Engineer: The target is an E3 ubiquitin ligase complex SCF subunit from Chaetomiaceae, possibly a single domain of it.

Target sequence: MASPNDTCKVKNESNPDGRTFTVTRAALEHSAVLRSLLEDASLLHQPASGEESVTIPIILPTVSDETLDHIFTWASHWQDEFKLDADAANKEIDFTHPATINEWDRAFFEKLNGSTRRINGQAMYELLVATNYLDIRPLYRMAVGFVADAMEGLSPEELDRMIDHAQEELDKLMDVDS

Starting binder: MKTFKEIALELSDEVQEKQAKILEELAELFKKVAKGEELSEEEKKKAKRLSETMAKDKLSLFKKMNEEYLKKQQ

Folding the sequences together gives this model.
Amino acid sequence: MASPNDTCKVKNESNPDGRTFTVTRAALEHSAVLRSLLEDASLLHQPASGEESVTIPIILPTVSDETLDHIFTWASHWQDEFKLDADAANKEIDFTHPATINEWDRAFFEKLNGSTRRINGQAMYELLVATNYLDIRPLYRMAVGFVADAMEGLSPEELDRMIDHAQEELDKLMDVDS
Amino acid sequence: MKTFKEIALELSDEVQEKQAKILEELAELFKKVAKGEELSEEEKKKAKRLSETMAKDKLSLFKKMNEEYLKKQQ
């Protein structure tokens, strides 16, 4: 049985020159997708025998490594506060139930946006895409709520720019791959 | 009645529900790679198409949220 401190490598294959992330098992278990892969593939085995770990591929064409770094930072921070029992299959663990957004999460979104006054629409778009893909439900739902709160403060022109930036990133994907 | 935030969360839940099958299909492909198997060219195209669909769905979510927000201002 893998320990919570065992690590696994993750790479976004849509960014071939990008980072390979090393993330603890406890942090990865916030993602139902990555948790399922770990259960089936024994990918966190860090043996004294010196076996090399396998890199888990993900394919997120519109998501930067900066956004993934933020996500894995979030997951690592909360690995102790949402501790998983040794039996990770315990379905009583509810990743969608932080009673309120606390100060750390608020600072997380401010850092992600690079501002305490404005949202970065591209960063929030990337966060939503990645957390949905990885099925990190508490972070996904907090991000939706944060965008909704922030939209109430934006002018119509600012809303249009946010949507246009997301559209531009999607268009880059289609251009590169067509 | 419903706040904009509540509407936004409902819209996002609809998108997430639609994507459940996409996530299952991607997971099966990724399990093959994790076991050391190569994906065929057809499987690689499928993985890319599924990922693009998920990205398109998030853009659609943003557009729907914008539409609902503008309705509530009127």
């Amino acid at each position: 049985m893998a320990s919570p401190n065992d690590t696994c490598k993750v790479k976004n294959e849509s960014n071939p020159d990008g980072r390979t992330f090393t993330v603890t098992r406890a942090a990865l278990e916030h993602s139902a997708v990555l948790r399922s892969l770990l259960e089936d593939a024994s990918l966190l085995h860090q043996p004294a025998s010196g076996e090399e770990s396998v890199t888990i591929p993900i394919i997120l064409p519109t998501v930067s490594d900066e956004t993934l770094d933020h996500i894995f930072t979030w997951a690592s921070h909360w690995q102790d506060e949402f501790k998983l029992d040794a039996d990770a299959a315990n379905k009583e663990i509810d990743f969608t139930h932080p009673a309120t957004i606390n100060e750390w999460d608020r600072a997380f979104f401010e850092k992600l946006n690079g501002s305490t006054r404005r949202i970065n629409g591209q960063a929030m778009y990337e966060l939503l895409v990645a957390t949905n893909y990885l099925d990190i439900r508490p972070l996904y739902r907090m991000a939706v709520g944060f965008v909704a709160d922030a939209m109430e403060g934006l002018s119509p022109e600012e809303l249009d720019r946010m949507i246009d930036h997301a559209q531009e990133e999607l268009d880059k994907l289609m251009d590169v791959d067509s | 009645m419903k706040t904009f935030k509540e509407i936004a969360l409902e819209l996002s839940d609809e998108v997430q529900e639609k994507q459940a099958k996409i996530l299952e299909e991607l997971a099966e492909l990724f399990k093959k790679v994790a076991k050391g198997e190569e994906l065929s060219e057809e499987e690689k195209k499928k993985a890319k198409r599924l990922s693009e669909t998920m990205a398109k769905d998030k853009l659609s979510l943003f557009k729907k949220m914008n539409e609902e927000y503008l309705k509530k201002q009127q």

Analyst: All structures and binding effects discussed here are predicted rather than measured.

Engineer: What does A8L/Y69K do to the binder?

Analyst: It is strongly disfavored by the calculation. Binder A8, in helix 1, grazes target V144 and A148, while Y69, in helix 2, lies against target L159 and hydrogen-bonds to the E152 backbone. The mutant cannot be placed reliably, so its contacts are unknown, and neither mutation can be blamed alone.

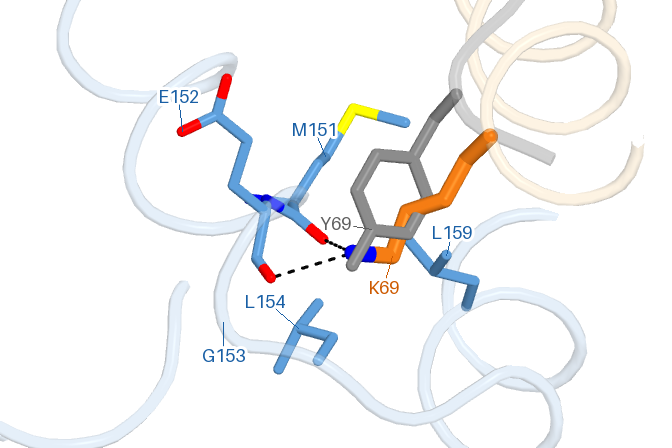
Binder Y69K near target E152 and L159, with the old side chain gray, the new one orange and target residues blue. Only one of the repeated predictions is pictured each time, with dashes for its possible hydrogen bonds; some don't hold up in repeat predictions, and the text doesn't count them.

Engineer: And A8T by itself?

Analyst: It ranks lower than the starting sequence, again without a dependable pose. Branched, polar threonine may fit poorly where alanine's methyl group approaches target V144 and A148.

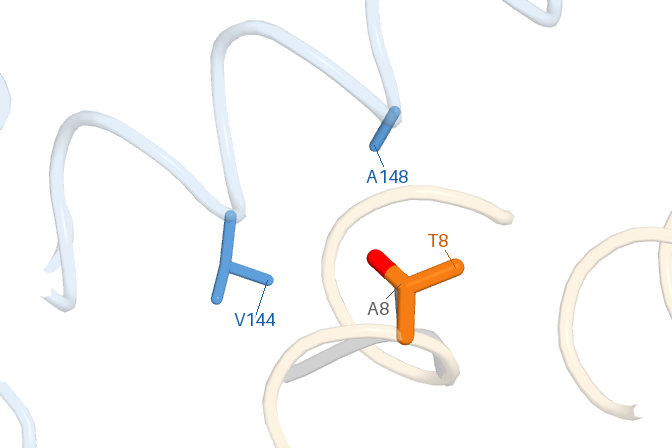
Binder A8T beside target V144 and A148.

Engineer: What about K58L, in helix 2?

Analyst: Predicted affinity increases, and this design becomes the parent sequence. The lysine lies among target Y125, L128, V129, N132 and Y140, whereas leucine contacts L128 and V129. This largely hydrophobic patch probably suits leucine because burying a charge there is costly.

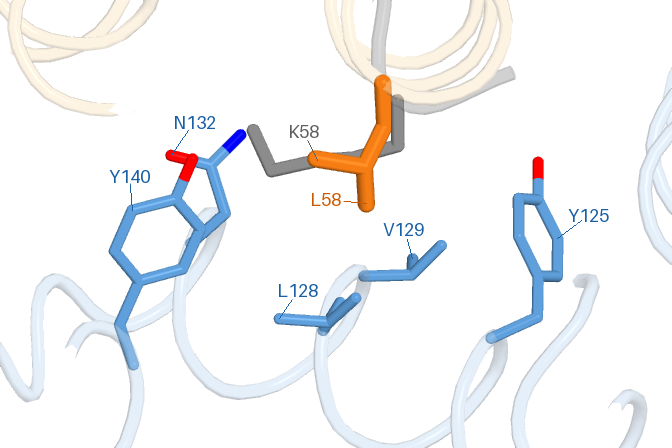
Binder K58L among target Y125, L128, V129, N132 and Y140.

Engineer: How does K48H, in the same helix, compare?

Analyst: It is predicted to be tolerated, ranking about level, and the parent sequence stays. Lysine touches target D177, while histidine touches I59 instead, apparently an even trade.

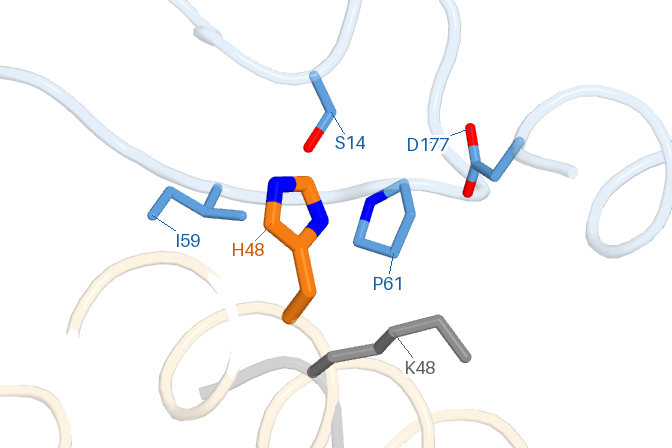
Binder K48H with target I59 and D177.

Engineer: What happens with L23I, in helix 1?

Analyst: It comes out ahead in the prediction and joins K58L in the parent sequence. Leucine rests against target Y133 and D135, while isoleucine, which branches closer to the backbone, only brushes V33, N132 and Y133. These lighter contacts do not explain the gain.

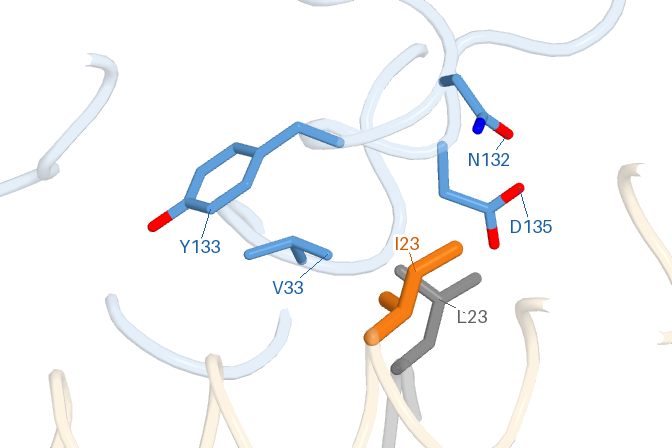
Binder L23I near target V33, N132, Y133 and D135.

Engineer: And L9A/L26E, both in helix 1?

Analyst: The pair is predicted to be very damaging. Shortening binder L9 removes its packing against target R141 and V144. Glutamate at 26 stays against target Y133 and adds a hydrogen bond to it, but puts a charge where leucine was. Either the lost packing or that charge could be responsible.

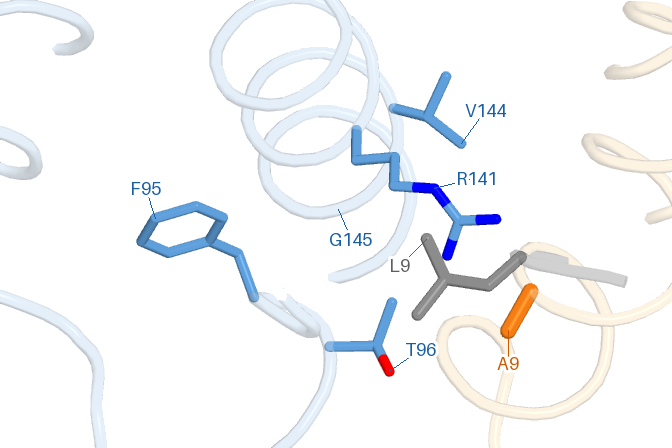
Binder L9A beside target R141 and V144.

Engineer: How does K56Y fare in helix 2?

Analyst: Predicted affinity decreases. Lysine lies along target L170 and M174, but tyrosine keeps only L170, and binder E52 and F62 also lose contacts. A flexible chain may follow this target helix better than a rigid ring.

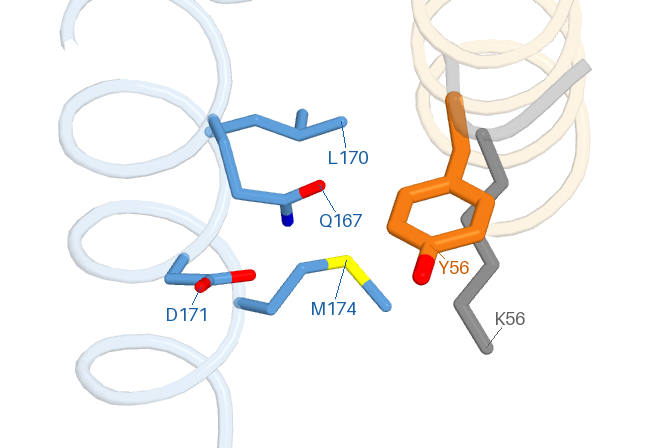
Binder K56Y with target L170 and M174.

Engineer: What does S12R do in helix 1?

Analyst: It ranks far lower. Arginine preserves serine's backbone hydrogen bond with target Y140 and its packing against Y140 and V144, but brings a positive charge close to target R141. Binder L9 also loses its hold on R141 and V144, so repulsion and crowding are both plausible causes.

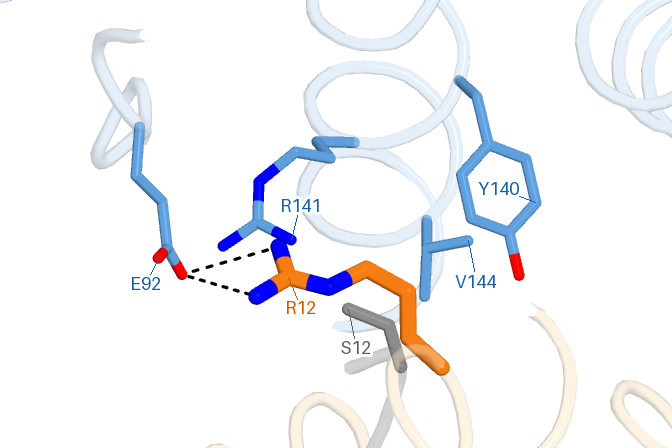
Binder S12R near target Y140, R141 and V144.

Engineer: Back at position 8, what about A8Y?

Analyst: It comes out far behind in the prediction. Tyrosine packs against target F95 and V144, where alanine makes little contact, yet binder L9 loses its packing and S12 its hydrogen bond. Every larger residue tried at 8 appears in a lower-ranked design, suggesting that this position needs to stay small.

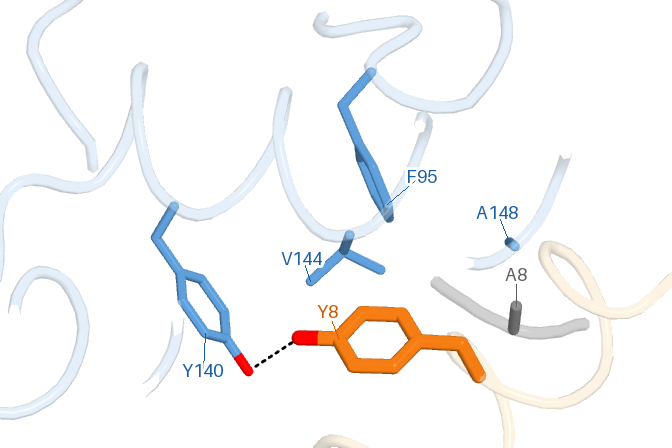
Binder A8Y with target F95, V144 and A148.

Engineer: And Q16L, further along that helix?

Analyst: This mutation is favored by the calculation and enters the parent sequence. Both side chains contact target R137 and Y140, but leucine may better match the tyrosine ring and the arginine's hydrocarbon stem. Elsewhere, binder L58 gains target N132 and binder L59 gains Y125, though some other contacts fade.

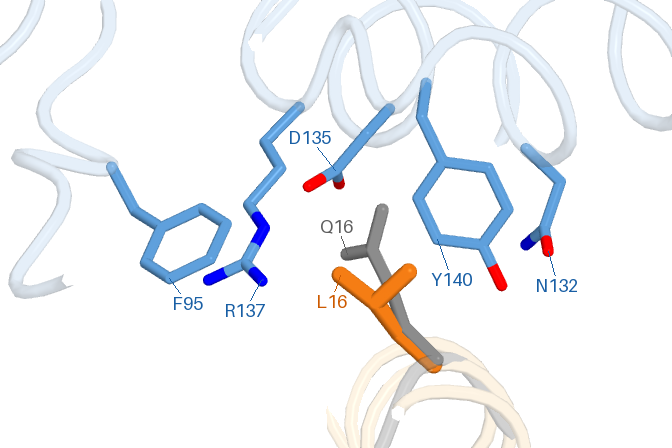
Binder Q16L beside target R137 and Y140.

Engineer: What is the effect of K35E, also in helix 1?

Analyst: Predicted affinity decreases sharply. Lysine leans on target L43, while glutamate finds no lasting partner, and binder K31 loses its hydrogen bond to target S36. The reversed charge may be unwelcome near target D40.

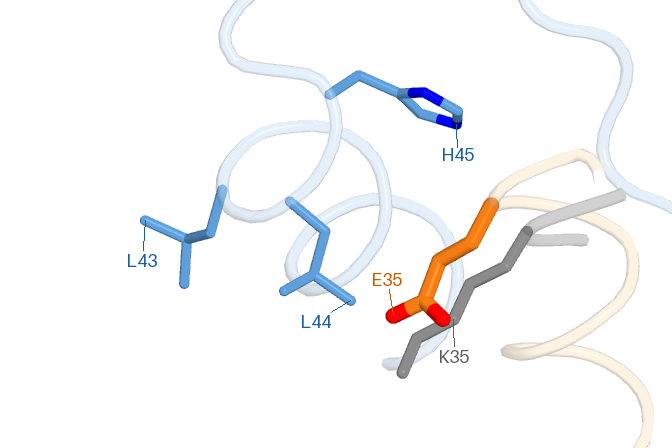
Binder K35E near target L43, L44 and H45.

Engineer: How about K31I, one turn earlier?

Analyst: The calculation strongly disfavors it. Lysine hydrogen-bonds to target S36 and lies against L37 and L43, whereas isoleucine retains only L37. The site seems to use both lysine's long stem and its polar tip.

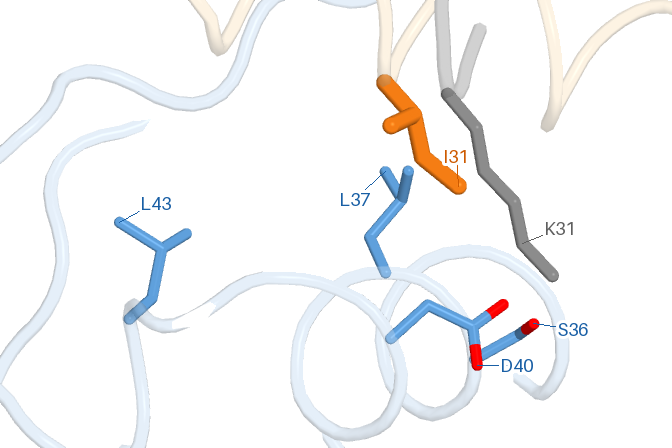
Binder K31I with target S36, L37 and L43.

Engineer: What does F4L do, near the start of helix 1?

Analyst: It is predicted to be highly damaging. Phenylalanine covers target A148, M151 and E152, while leucine loses A148, and neighboring binder K5 stops packing against target D149. The broad ring probably fills this surface better.

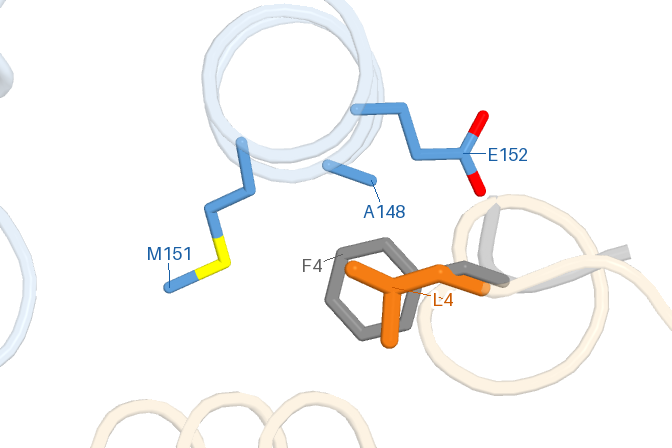
Binder F4L near target A148, M151 and E152, with the old binder laid onto the new pose.

Engineer: And A34V/S51M, one mutation in each helix?

Analyst: The pair is predicted to be advantageous, and both are carried forward. Valine keeps alanine's contact with target P57 and adds L37 and L43. Methionine keeps serine's contact with target Y133, adds a backbone hydrogen bond to it and reaches P61. Both plausibly fill spare hydrophobic space, but their contributions cannot be separated.

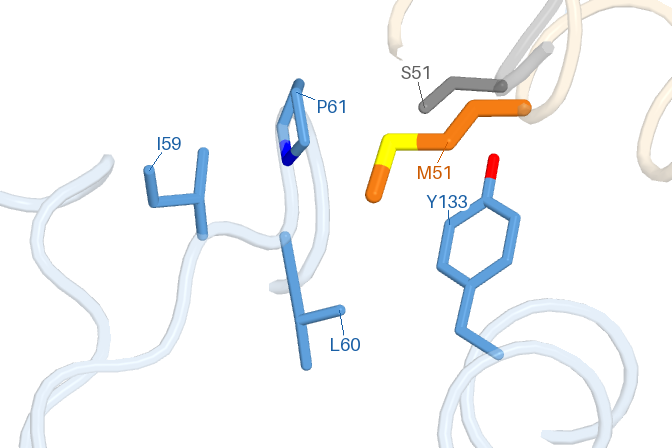
Binder S51M among target I59, L60, P61 and Y133.

Engineer: What about E52Q, in helix 2?

Analyst: Predicted affinity is essentially unchanged, so the parent sequence keeps E52. Either side chain rests on target L173 and M174, suggesting that the charge matters little here.

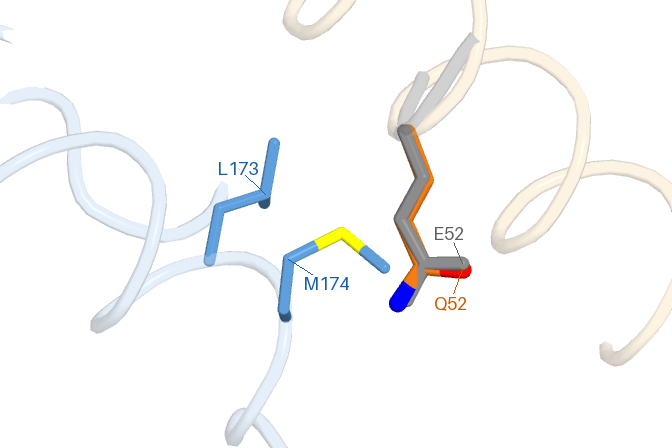
Binder E52Q beside target L173 and M174.

Engineer: How does M54Q/K63H do in that helix?

Analyst: It ranks much lower. Glutamine at 54 hydrogen-bonds to target N132 but gives up methionine's packing against Y133. Histidine at 63 hydrogen-bonds to target Q167 but gives up lysine's contact with I163. The new bonds may not repay the lost nonpolar packing, though neither mutation is tested alone.

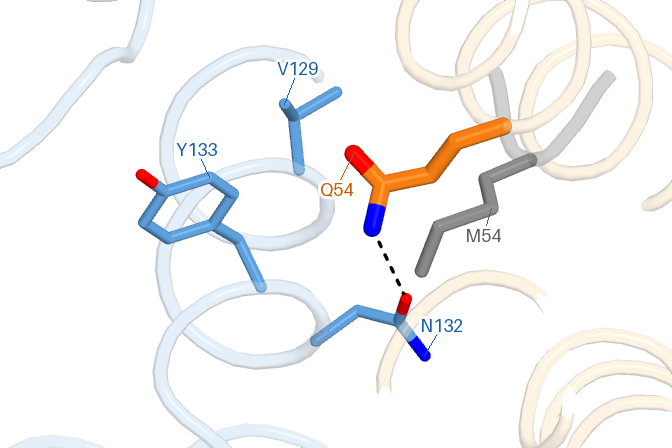
Binder M54Q with target V129, N132 and Y133.

Engineer: And F4L/A20E, in helix 1?

Analyst: That design falls far behind in the prediction. Leucine at 4 now keeps target A148 but loses M151 and E152. Binder A20 has no stable target contact, and glutamate there only skims R137. F4L is strongly disfavored alone and could account for the drop, leaving A20E's effect unclear.

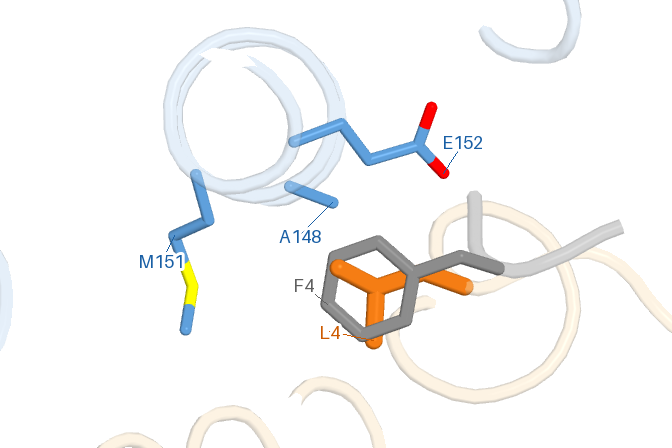
Binder F4L beside target A148, M151 and E152.

Engineer: Which design ranks highest overall?

Analyst: The one carrying Q16L/L23I/A34V/S51M/K58L, which comes out far ahead of the start in the prediction and has a confidently modelled interface.

Final binder: MKTFKEIALELSDEVLEKQAKIIEELAELFKKVVKGEELSEEEKKKAKRLMETMAKDLLSLFKKMNEEYLKKQQ

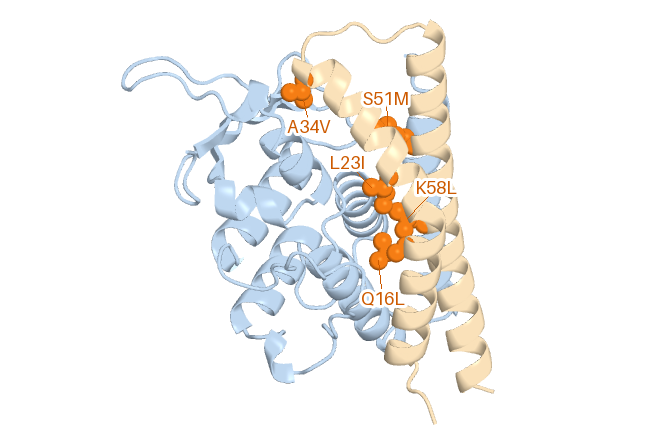
The whole final complex, with the target pale blue, the binder pale orange and side chains that differ from the start as orange spheres.

Engineer: So what does this target want from a binder?

Analyst: The predictions favor nonpolar side chains fitted along both binder helices: leucine at 58 against target L128 and V129, leucine at 16 against Y140, and, as a pair, valine at 34 and methionine at 51 near P57 and P61. They also favor isoleucine at 23, for unclear reasons.

They favor keeping the ring of binder F4 and the lysines at 31, 35 and 56. In the final model, K31 hydrogen-bonds to target S36 and K35 forms a salt bridge with target D40. Binder L9, M54 and Y69 also carry the interface, though they were changed only in paired mutations. Untested but prominent are the packing of binder F30, L59, F62 and M65, and the salt bridges from binder K5 and D13 to target D149 and R141.

The predictions argue against enlarging binder position 8, placing arginine at 12 beside target R141, or reversing the charge at 35. An added hydrogen bond or larger side chain appears to offer little when it costs the packing already in place.